The starting design is a nanobody directed against a PPC domain-containing protein from Clostridia, possibly a single domain of that protein. Residues are numbered sequentially along each chain, not by an antibody scheme. All structures and effects on binding described here are computed rather than measured.

Target sequence: MLKEYEVKNVYMGRLPYGADLIEELTEIVKEKKIKAGKVTVIGAVKQGVISFYDQEEQEYYDEIFDEKLEIANCTGNISLKDAKPMIHAHISFGNEKGEMFGGHLSSGTIIFAGEYIIEEFAGEPFKRGLDKVTGLTLWE

Starting nanobody: QVQLVESGGALVQPGGSLRLSCAASGFTVSEYYVRWYRQAPGKEREWVAGMSSKSGYASYEDSVKGRFTISRDDARNTVYLQMNSLKPEDTAVYYCNVAVEGGYWGQGTQVTVSS

Here is the predicted structure of the unmutated complex.
């Protein structure tokens, strides 16, 4: 399925020190009433949490990195789940040696310094529902 | 209505311990990132510790790591800050905070570490 959009508003800003990355972005999106869009973030974190989807067990498991890391890339989309905005994002971290690791962005990633761009789309938002084949919450 | 009420602040000697409580109403603490801040006289509020939603991963400012422990009691809808090995530099008003609906703060509880 494909939906065509026009870009509406574009927001740029800074995340507060000590904020939870995904939760803070979600509150901005709710406050601005954004139902469809794209998010990008760069910066640094005091702690990283990523999730990995086990396709056989159809479950997420988390990895926590209790260390200071660069946000090399964080990209996601905005759509609806249960009529509420939801951000689905993936993140790549880099350590002081330049080693990279990443996955699904989950709660627990704590900002040291974060700069975001949110592109709001005009048009009918995608809505997420349970997909029985994958066990994931996908666009319907 | 979202509300946060801090308690447990007291006067303690250096090296002492204290446990702060943040009682929440109007939201479920396990569904949001709840964090502790502190503000010393004449200084800006600074982030101290946080507890992530759902899984409850703890995170800490460097100056308190290893001495402070954040925890959550879902049945009481309360977040705690256990403070050990207290130093005079820990003297501040301590606040809890949640970002739901633009952000809510409690009124704070005074911690004083002094001989």
């Amino acid at each position: 399925m494909l939906k065509e959009y026009e870009v509406k508003n574009v927001y740029m800003g800074r995340l507060p020190y000590g904020a939870d990355l995904i939760e803070e972005l979600t509150e901005i999106v709710k406050e601005k009433k954004i139902k469809a869009g794209k998010v990008t973030v760069i910066g640094a974190v005091k702690q990283g949490v990523i999730s990995f989807y086990d396709q056989e067990e159809q479950e997420y498991y988390d990895e926590i990195f209790d260390e200071k890391l660069e946000i090399a890339n964080c990209t996601g989309n905005i759509s609806l789940k249960d009529a509420k905005p939801m951000i689905h994002a993936h993140i790549s971290f880099g350590n002081e040696k330049g080693e990279m690791f990443g996955g699904h962005l989950s709660s627990g990633t704590i900002i040291f310094a974060g700069e975001y761009i949110i592109e709001e789309f005009a048009g009918e938002p995608f809505k997420r529902g349970l997909d029985k084949v994958t066990g994931l919450t996908l666009w319907e | 209505q979202v509300q946060l009420v801090e308690s447990g602040g007291a006067l303690v000697q250096p090296g002492g311990s204290l446990r702060l409580s943040c009682a929440a109403s109007g939201f479920t603490v396990s569904e949001y990132y709840v964090r502790w801040y502190r503000q010393a006289p004449g200084k800006e509020r600074e982030w101290v510790a946080g507890m992530s939603s759902k899984s409850g991963y703890a995170s800490y400012e460097d100056s308190v790591k290893g001495r402070f422990t954040i925890s959550r009691d879902d049945a009481r809808n309360t977040v705690y800050l256990q403070m050990n090995s207290l130093k005079p530099e820990d003297t501040a008003v301590y606040y809890c905070n949640v970002a739901v609906e633009g952000g809510y703060w409690g009124q704070g509880t005074q911690v004083t570490v002094s001989s």

In CDR1, the binder's Tyr33 lies against the target's Gly18, Ala19, Asp20, Glu23 and Ile110, while its Arg35 forms a salt bridge with Glu24 on a target helix. CDR2 reaches the target's strands, where the binder's Tyr57 covers Val49, Asp62 and Ile64. CDR3 contributes a backbone hydrogen bond from Glu101 to the target's Glu27. The framework also takes part, with Trp47 resting on the target's Tyr17, Gly18, Lys46 and Ile110 and charged residues forming salt bridges nearby. This design is the first lead, and each round mutates the current lead and is compared with it.

## Round 1: positions 33 and 59

With Tyr33→Arg + Ser59→Tyr, the modelled interface deteriorates sharply. The variant cannot be placed reliably, so only the original contacts can guide interpretation. Tyr33 hydrogen-bonds to the backbone of the target's Gly18, and both it and Ser59 in CDR2 touch the target's Ile110. Arginine may be a poor substitute for the flat ring, or the new tyrosine may crowd Ile110.

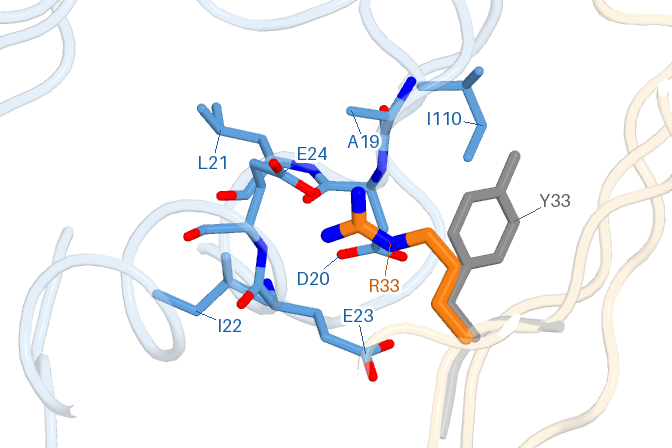
Tyr33→Arg overlaid on the earlier pose, with the old side chain gray, the new one orange and target residues, including Asp20, Glu23 and Ile110, blue. Throughout, dashed lines are the polar contacts of just the one model drawn; the text counts only contacts that most of the models share.

## Round 2: position 58

Ala58→Gln is predicted to be harmless but brings no gain. This CDR2 residue hydrogen-bonds to the target's Gln47 through its backbone both before and after, which probably explains why the side chain matters little. The lead keeps alanine.

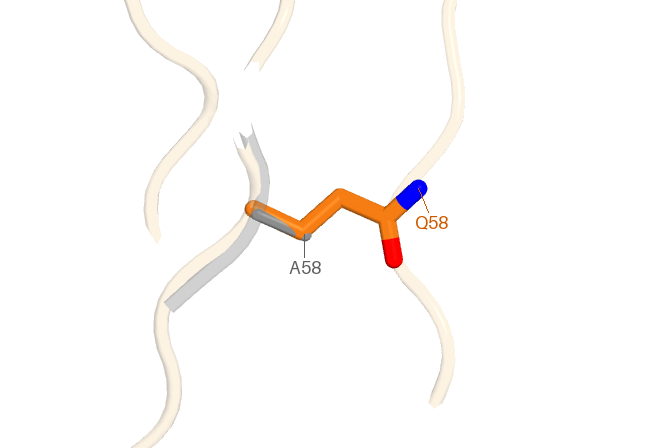
Ala58→Gln, with no target residue near enough to be drawn.

## Round 3: positions 32 and 33

Predicted binding is much weaker for Tyr32→Asn + Tyr33→Lys, and no dependable binding mode emerges. The binder's Tyr32 only grazes the target's Glu23 and Glu27, making the well-packed Tyr33 the likelier loss. Lysine suits the acidic surroundings in charge but lacks a ring's broad surface.

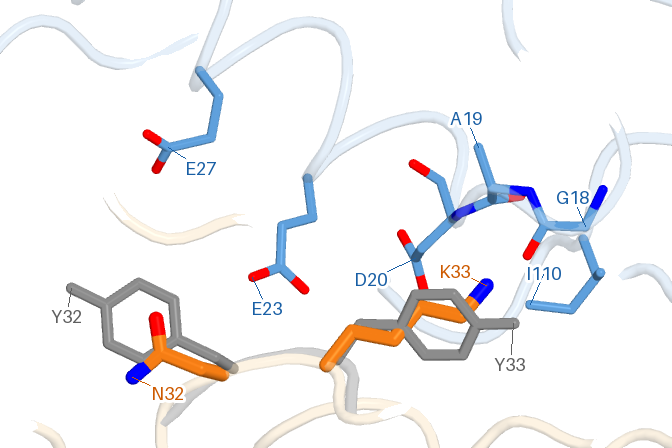
Tyr32→Asn + Tyr33→Lys overlaid on the earlier pose, near the target's Gly18, Glu23 and Glu27.

## Round 4: position 33

Tyr33→Gly is strongly disfavored by the calculation, leaving the binder's placement uncertain. This single mutation shows that losing Tyr33 is enough to disrupt the model. Glycine probably does so by giving up both the ring's packing and the hydrogen bond to the target's Gly18, and it may also loosen CDR1.

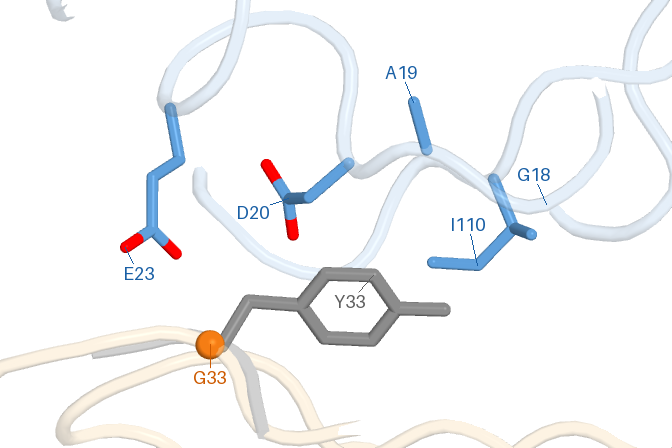
Tyr33→Gly overlaid on the earlier pose, beside the target's Gly18, Ala19, Asp20, Glu23 and Ile110.

## Round 5: positions 33 and 58

Tyr33→Leu + Ala58→Leu is predicted to diminish binding greatly, and the complex is poorly defined. Since position 58 accepts glutamine, suspicion falls mainly on position 33. Leucine is hydrophobic, but it is shorter than tyrosine and has no hydroxyl to offer the target's Gly18.

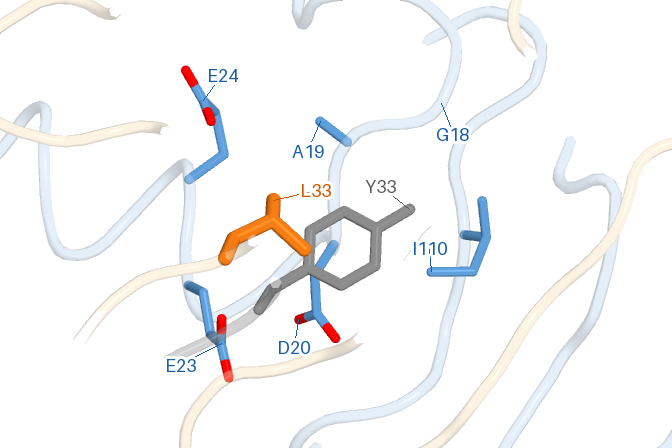
Tyr33→Leu near the target's Gly18, Asp20, Glu23 and Ile110.

## Round 6: positions 57 and 102

Tyr57→Asp + Gly102→Ile is predicted to be very harmful, with no trustworthy arrangement of the two proteins. Tyr57 covers the target's Val49 and Ile64 and hydrogen-bonds to its Asp62, so aspartate would put a negative charge beside both hydrophobic and acidic groups. Gly102 has no persistent target contact, but a branched replacement could distort CDR3.

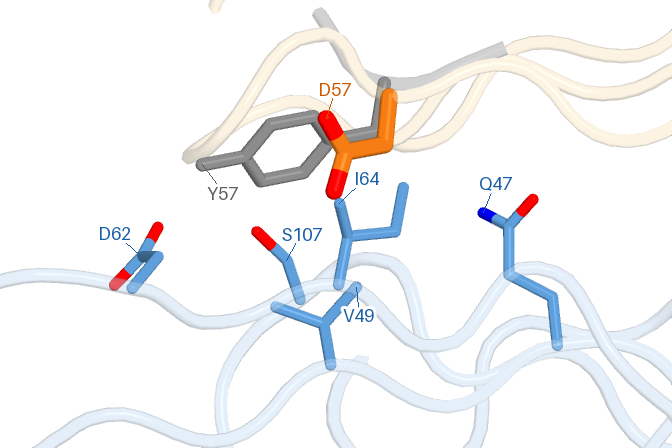
Tyr57→Asp overlaid on the earlier pose, facing the target's Val49, Asp62 and Ile64.

## Round 7: position 100

The modelled interface improves with Val100→Ile, which enters the lead. Both valine and isoleucine at this CDR3 position merely brush the target's Glu27, so the contacts do not explain the gain. The extra methylene might help support the loop.

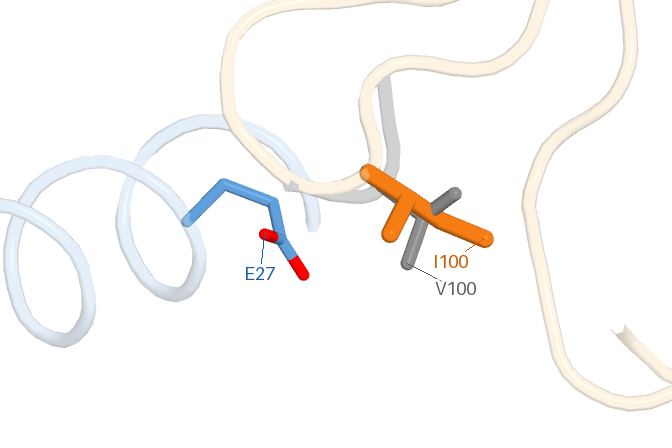
Val100→Ile beside the target's Glu27.

## Round 8: positions 33 and 57

For Tyr33→Phe + Tyr57→Glu, predicted binding is far weaker and the docking is unresolved. Phenylalanine retains the ring but drops the hydroxyl that can bond to the target's Gly18. Glutamate, like aspartate before it, would confront the target's Asp62 with a like charge. Either change could be responsible.

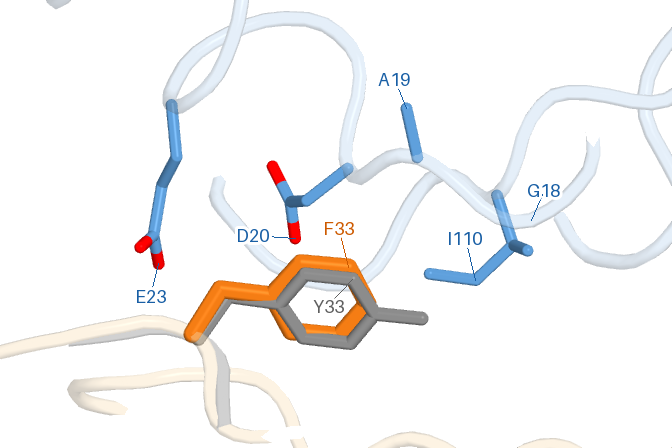
Tyr33→Phe overlaid on the earlier pose, next to the target's Gly18, Glu23 and Ile110.

## Round 9: positions 33 and 101

The calculation heavily disfavors Tyr33→His + Glu101→Arg. Here the binder does find a defined position. His33 touches the target's Ala19 and Asp20, bonds to the Asp20 backbone and keeps its own backbone bond to Glu23, but it no longer reaches Gly18 or Ile110.

Arg101 preserves the backbone bond to the target's Glu27 and adds contact with Lys30 and Glu31. The binder's Ser52 gains bonds to Asp20 and Gly108, while its Ser53 loses one to Ser107. The smaller ring's lost contacts plausibly outweigh these additions, though arginine's own effect is unknown.

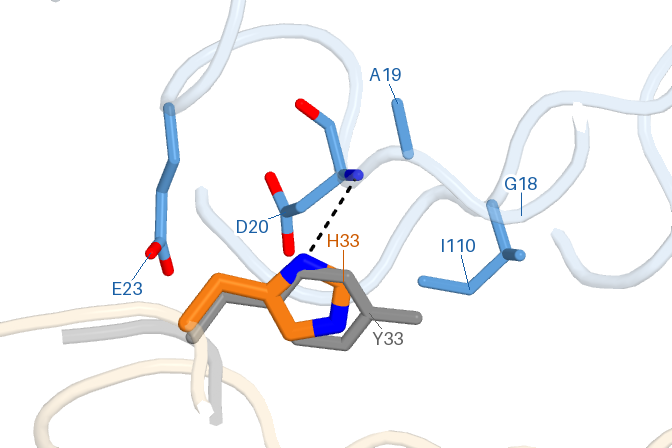
Tyr33→His among the target's Gly18, Ala19, Asp20, Glu23 and Ile110.

## Round 10: positions 32 and 33

Tyr32→Phe + Tyr33→Leu is predicted to diminish binding severely, and the model again fails to settle. The change at the binder's lightly engaged position 32 is conservative. Leucine's second poor showing suggests that hydrophobic bulk alone cannot replace Tyr33.

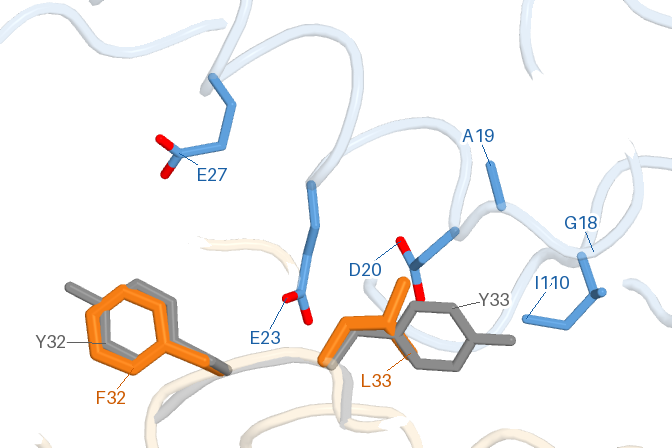
Tyr32→Phe + Tyr33→Leu overlaid on the earlier pose, near the target's Gly18, Glu23 and Glu27.

## Round 11: positions 33 and 59

Under Tyr33→Phe + Ser59→Thr, the modelled interface deteriorates markedly and loses a clear geometry. Both mutations are chemically modest, which hints that the tyrosine hydroxyl itself matters. However, threonine's added methyl could also disturb the fit against the target's Ile110.

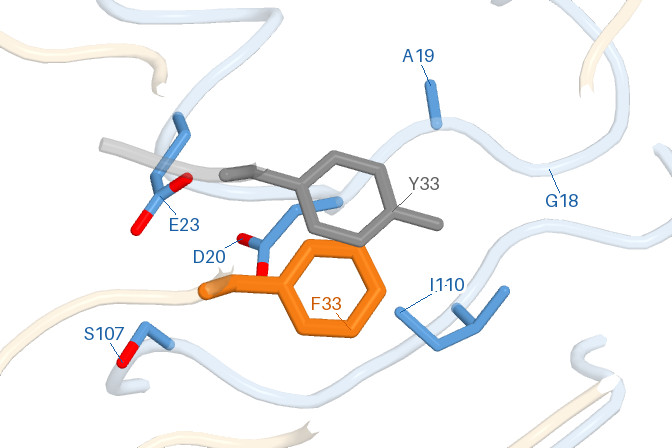
Tyr33→Phe near the target's Gly18, Asp20, Glu23 and Ile110.

## Round 12: positions 35 and 57

Arg35→Gln + Tyr57→Ile is predicted to be highly harmful, yielding no convincing complex. Neutral glutamine cannot maintain the salt bridge to the target's Glu24, and isoleucine cannot hydrogen-bond to the target's Asp62. This round alone does not separate the two losses.

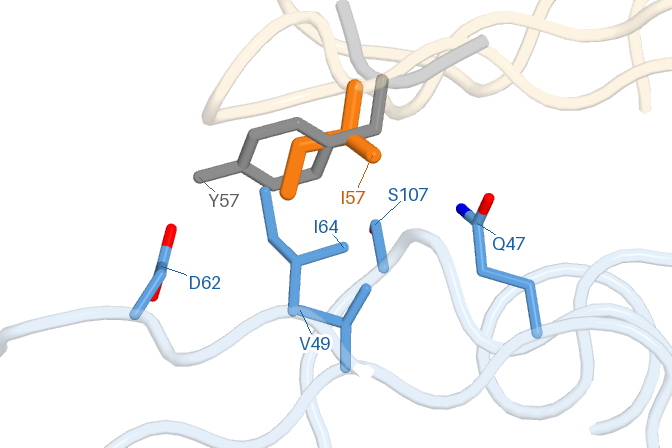
Tyr57→Ile near the target's Val49, Asp62 and Ile64.

## Round 13: positions 57 and 99

Tyr57→Ile + Ala99→Arg is predicted to boost binding, and both mutations join the lead. Ile57 gives up the target's Asp62 but stays against Val49 and Ile64 and reaches Gly108, a reasonable setting for an aliphatic side chain. In CDR3, Ala99 scarcely meets the target helix, whereas Arg99 lies along Glu24, Glu27 and Ile28 and forms salt bridges with Glu24 and Glu31.

Elsewhere, the binder's Tyr32 settles against Glu27 and its Ser52 bonds to Asp20 and Gly108, while the Ser53 bond to Ser107 and the Glu101 bond to Glu27 disappear. Charge complementarity is an attractive explanation for the gain, but neither mutation is tested alone. Because Ile57 is accommodated here, losing Arg35 looks the likelier problem in round 12.

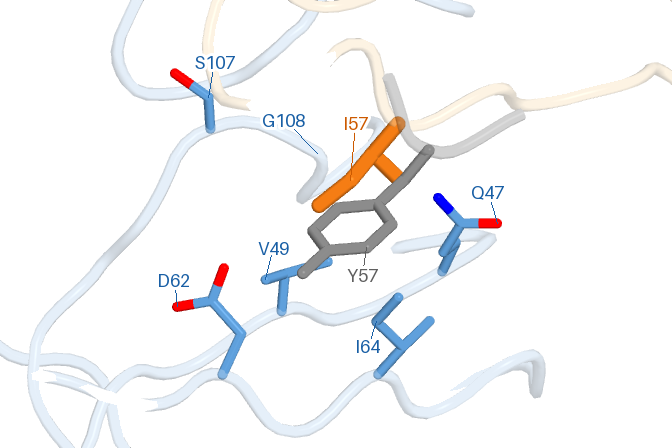
Tyr57→Ile against the target's Val49, Ile64 and Gly108.

## Round 14: position 55

Ser55→Lys leaves predicted binding about the same, and the lead is unchanged. Serine at this CDR2 position has no lasting partner, while lysine reaches the target's Asp62 and forms a salt bridge. Meanwhile the binder's Tyr33 loses its packing against Gly18, and its Arg99 loses contact with Ile28. These losses, or the cost of desolvating the charges, may offset the new bridge.

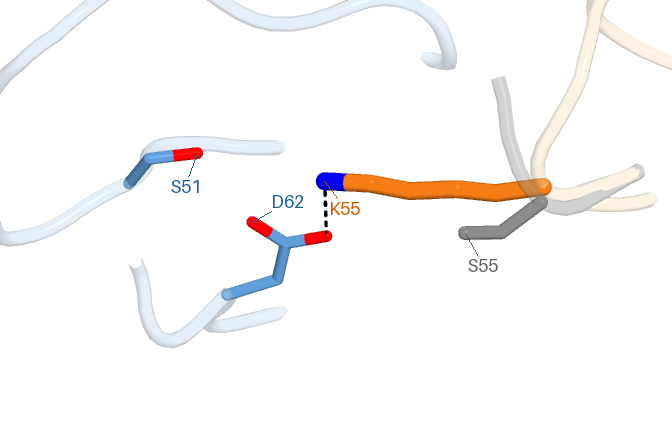
Ser55→Lys near the target's Ser51 and Asp62.

## Round 15: positions 55 and 103

Ser55→Lys + Gly103→Glu is favored by the calculation, and both mutations are kept. Lys55 again pairs with the target's Asp62. Since it is neutral alone, the gain appears to require Glu103, by itself or together with the lysine. Yet this CDR3 residue, previously without a stable contact, now sits near the like charge of the target's Glu24, so its own contacts do not explain the result.

The effect may be indirect, as the binder's Glu101 regains its backbone bond to Glu27 and meets Lys30 and Glu31. The packing losses of round 14 recur, and the binder's Trp47 loses a hydrogen bond to the target's Gly18 backbone.

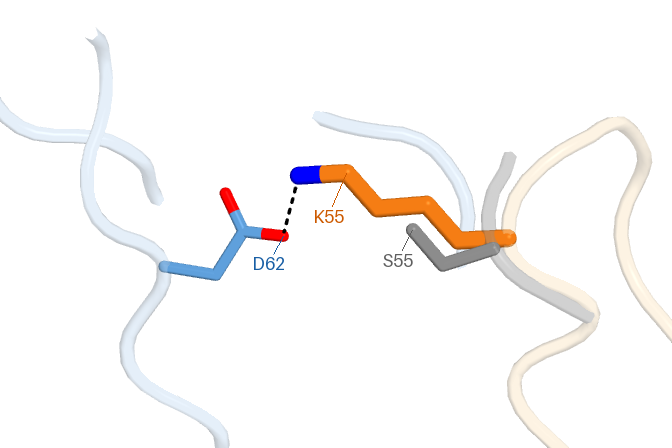
Ser55→Lys beside the target's Asp62.

## The resulting design and the target's preferences

The best design overall carries Ser55→Lys + Tyr57→Ile + Ala99→Arg + Val100→Ile + Gly103→Glu. Its interface is modelled with confidence, and its predicted binding is far stronger than that of the start.

Final nanobody: QVQLVESGGALVQPGGSLRLSCAASGFTVSEYYVRWYRQAPGKEREWVAGMSSKKGIASYEDSVKGRFTISRDDARNTVYLQMNSLKPEDTAVYYCNVRIEGEYWGQGTQVTVSS

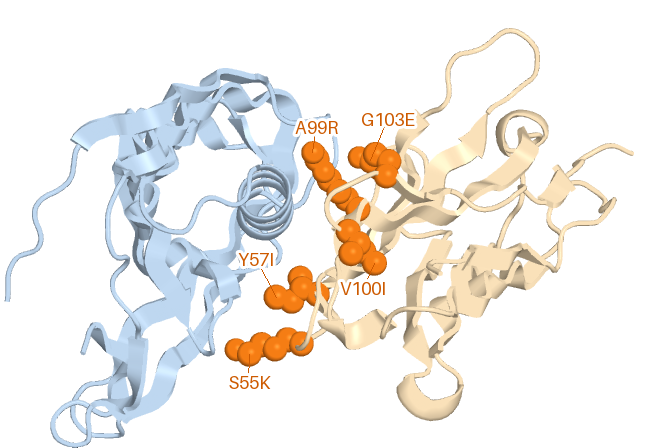
The final complex, with the target pale blue, the binder pale orange and side chains that differ from the start shown as orange spheres.

The predictions favor, above all, tyrosine at binder position 33, where it spans the target's Ala19, Asp20, Glu23 and Ile110 and bonds to the Gly18 backbone. Every variant replacing it fares far worse, although only glycine is tested alone. They also favor designs with arginines at 35 and 99 facing the acidic helix, a hydrophobic side chain at 57 over the target's Val49 and Ile64, and isoleucine over valine at 100. Lys55 is favored in company with Glu103, while position 58 binds through its backbone and tolerates glutamine.

The framework contacts remain untested but persist in the final model: the binder's Trp47 supplies packing, and its Glu61, Asp62 and Lys65 pair with the target's Lys46, Lys68 and Asp66. The changes to avoid are replacing Tyr33 and, on the weaker evidence of paired mutations, neutralizing Arg35 or placing an acid at 57.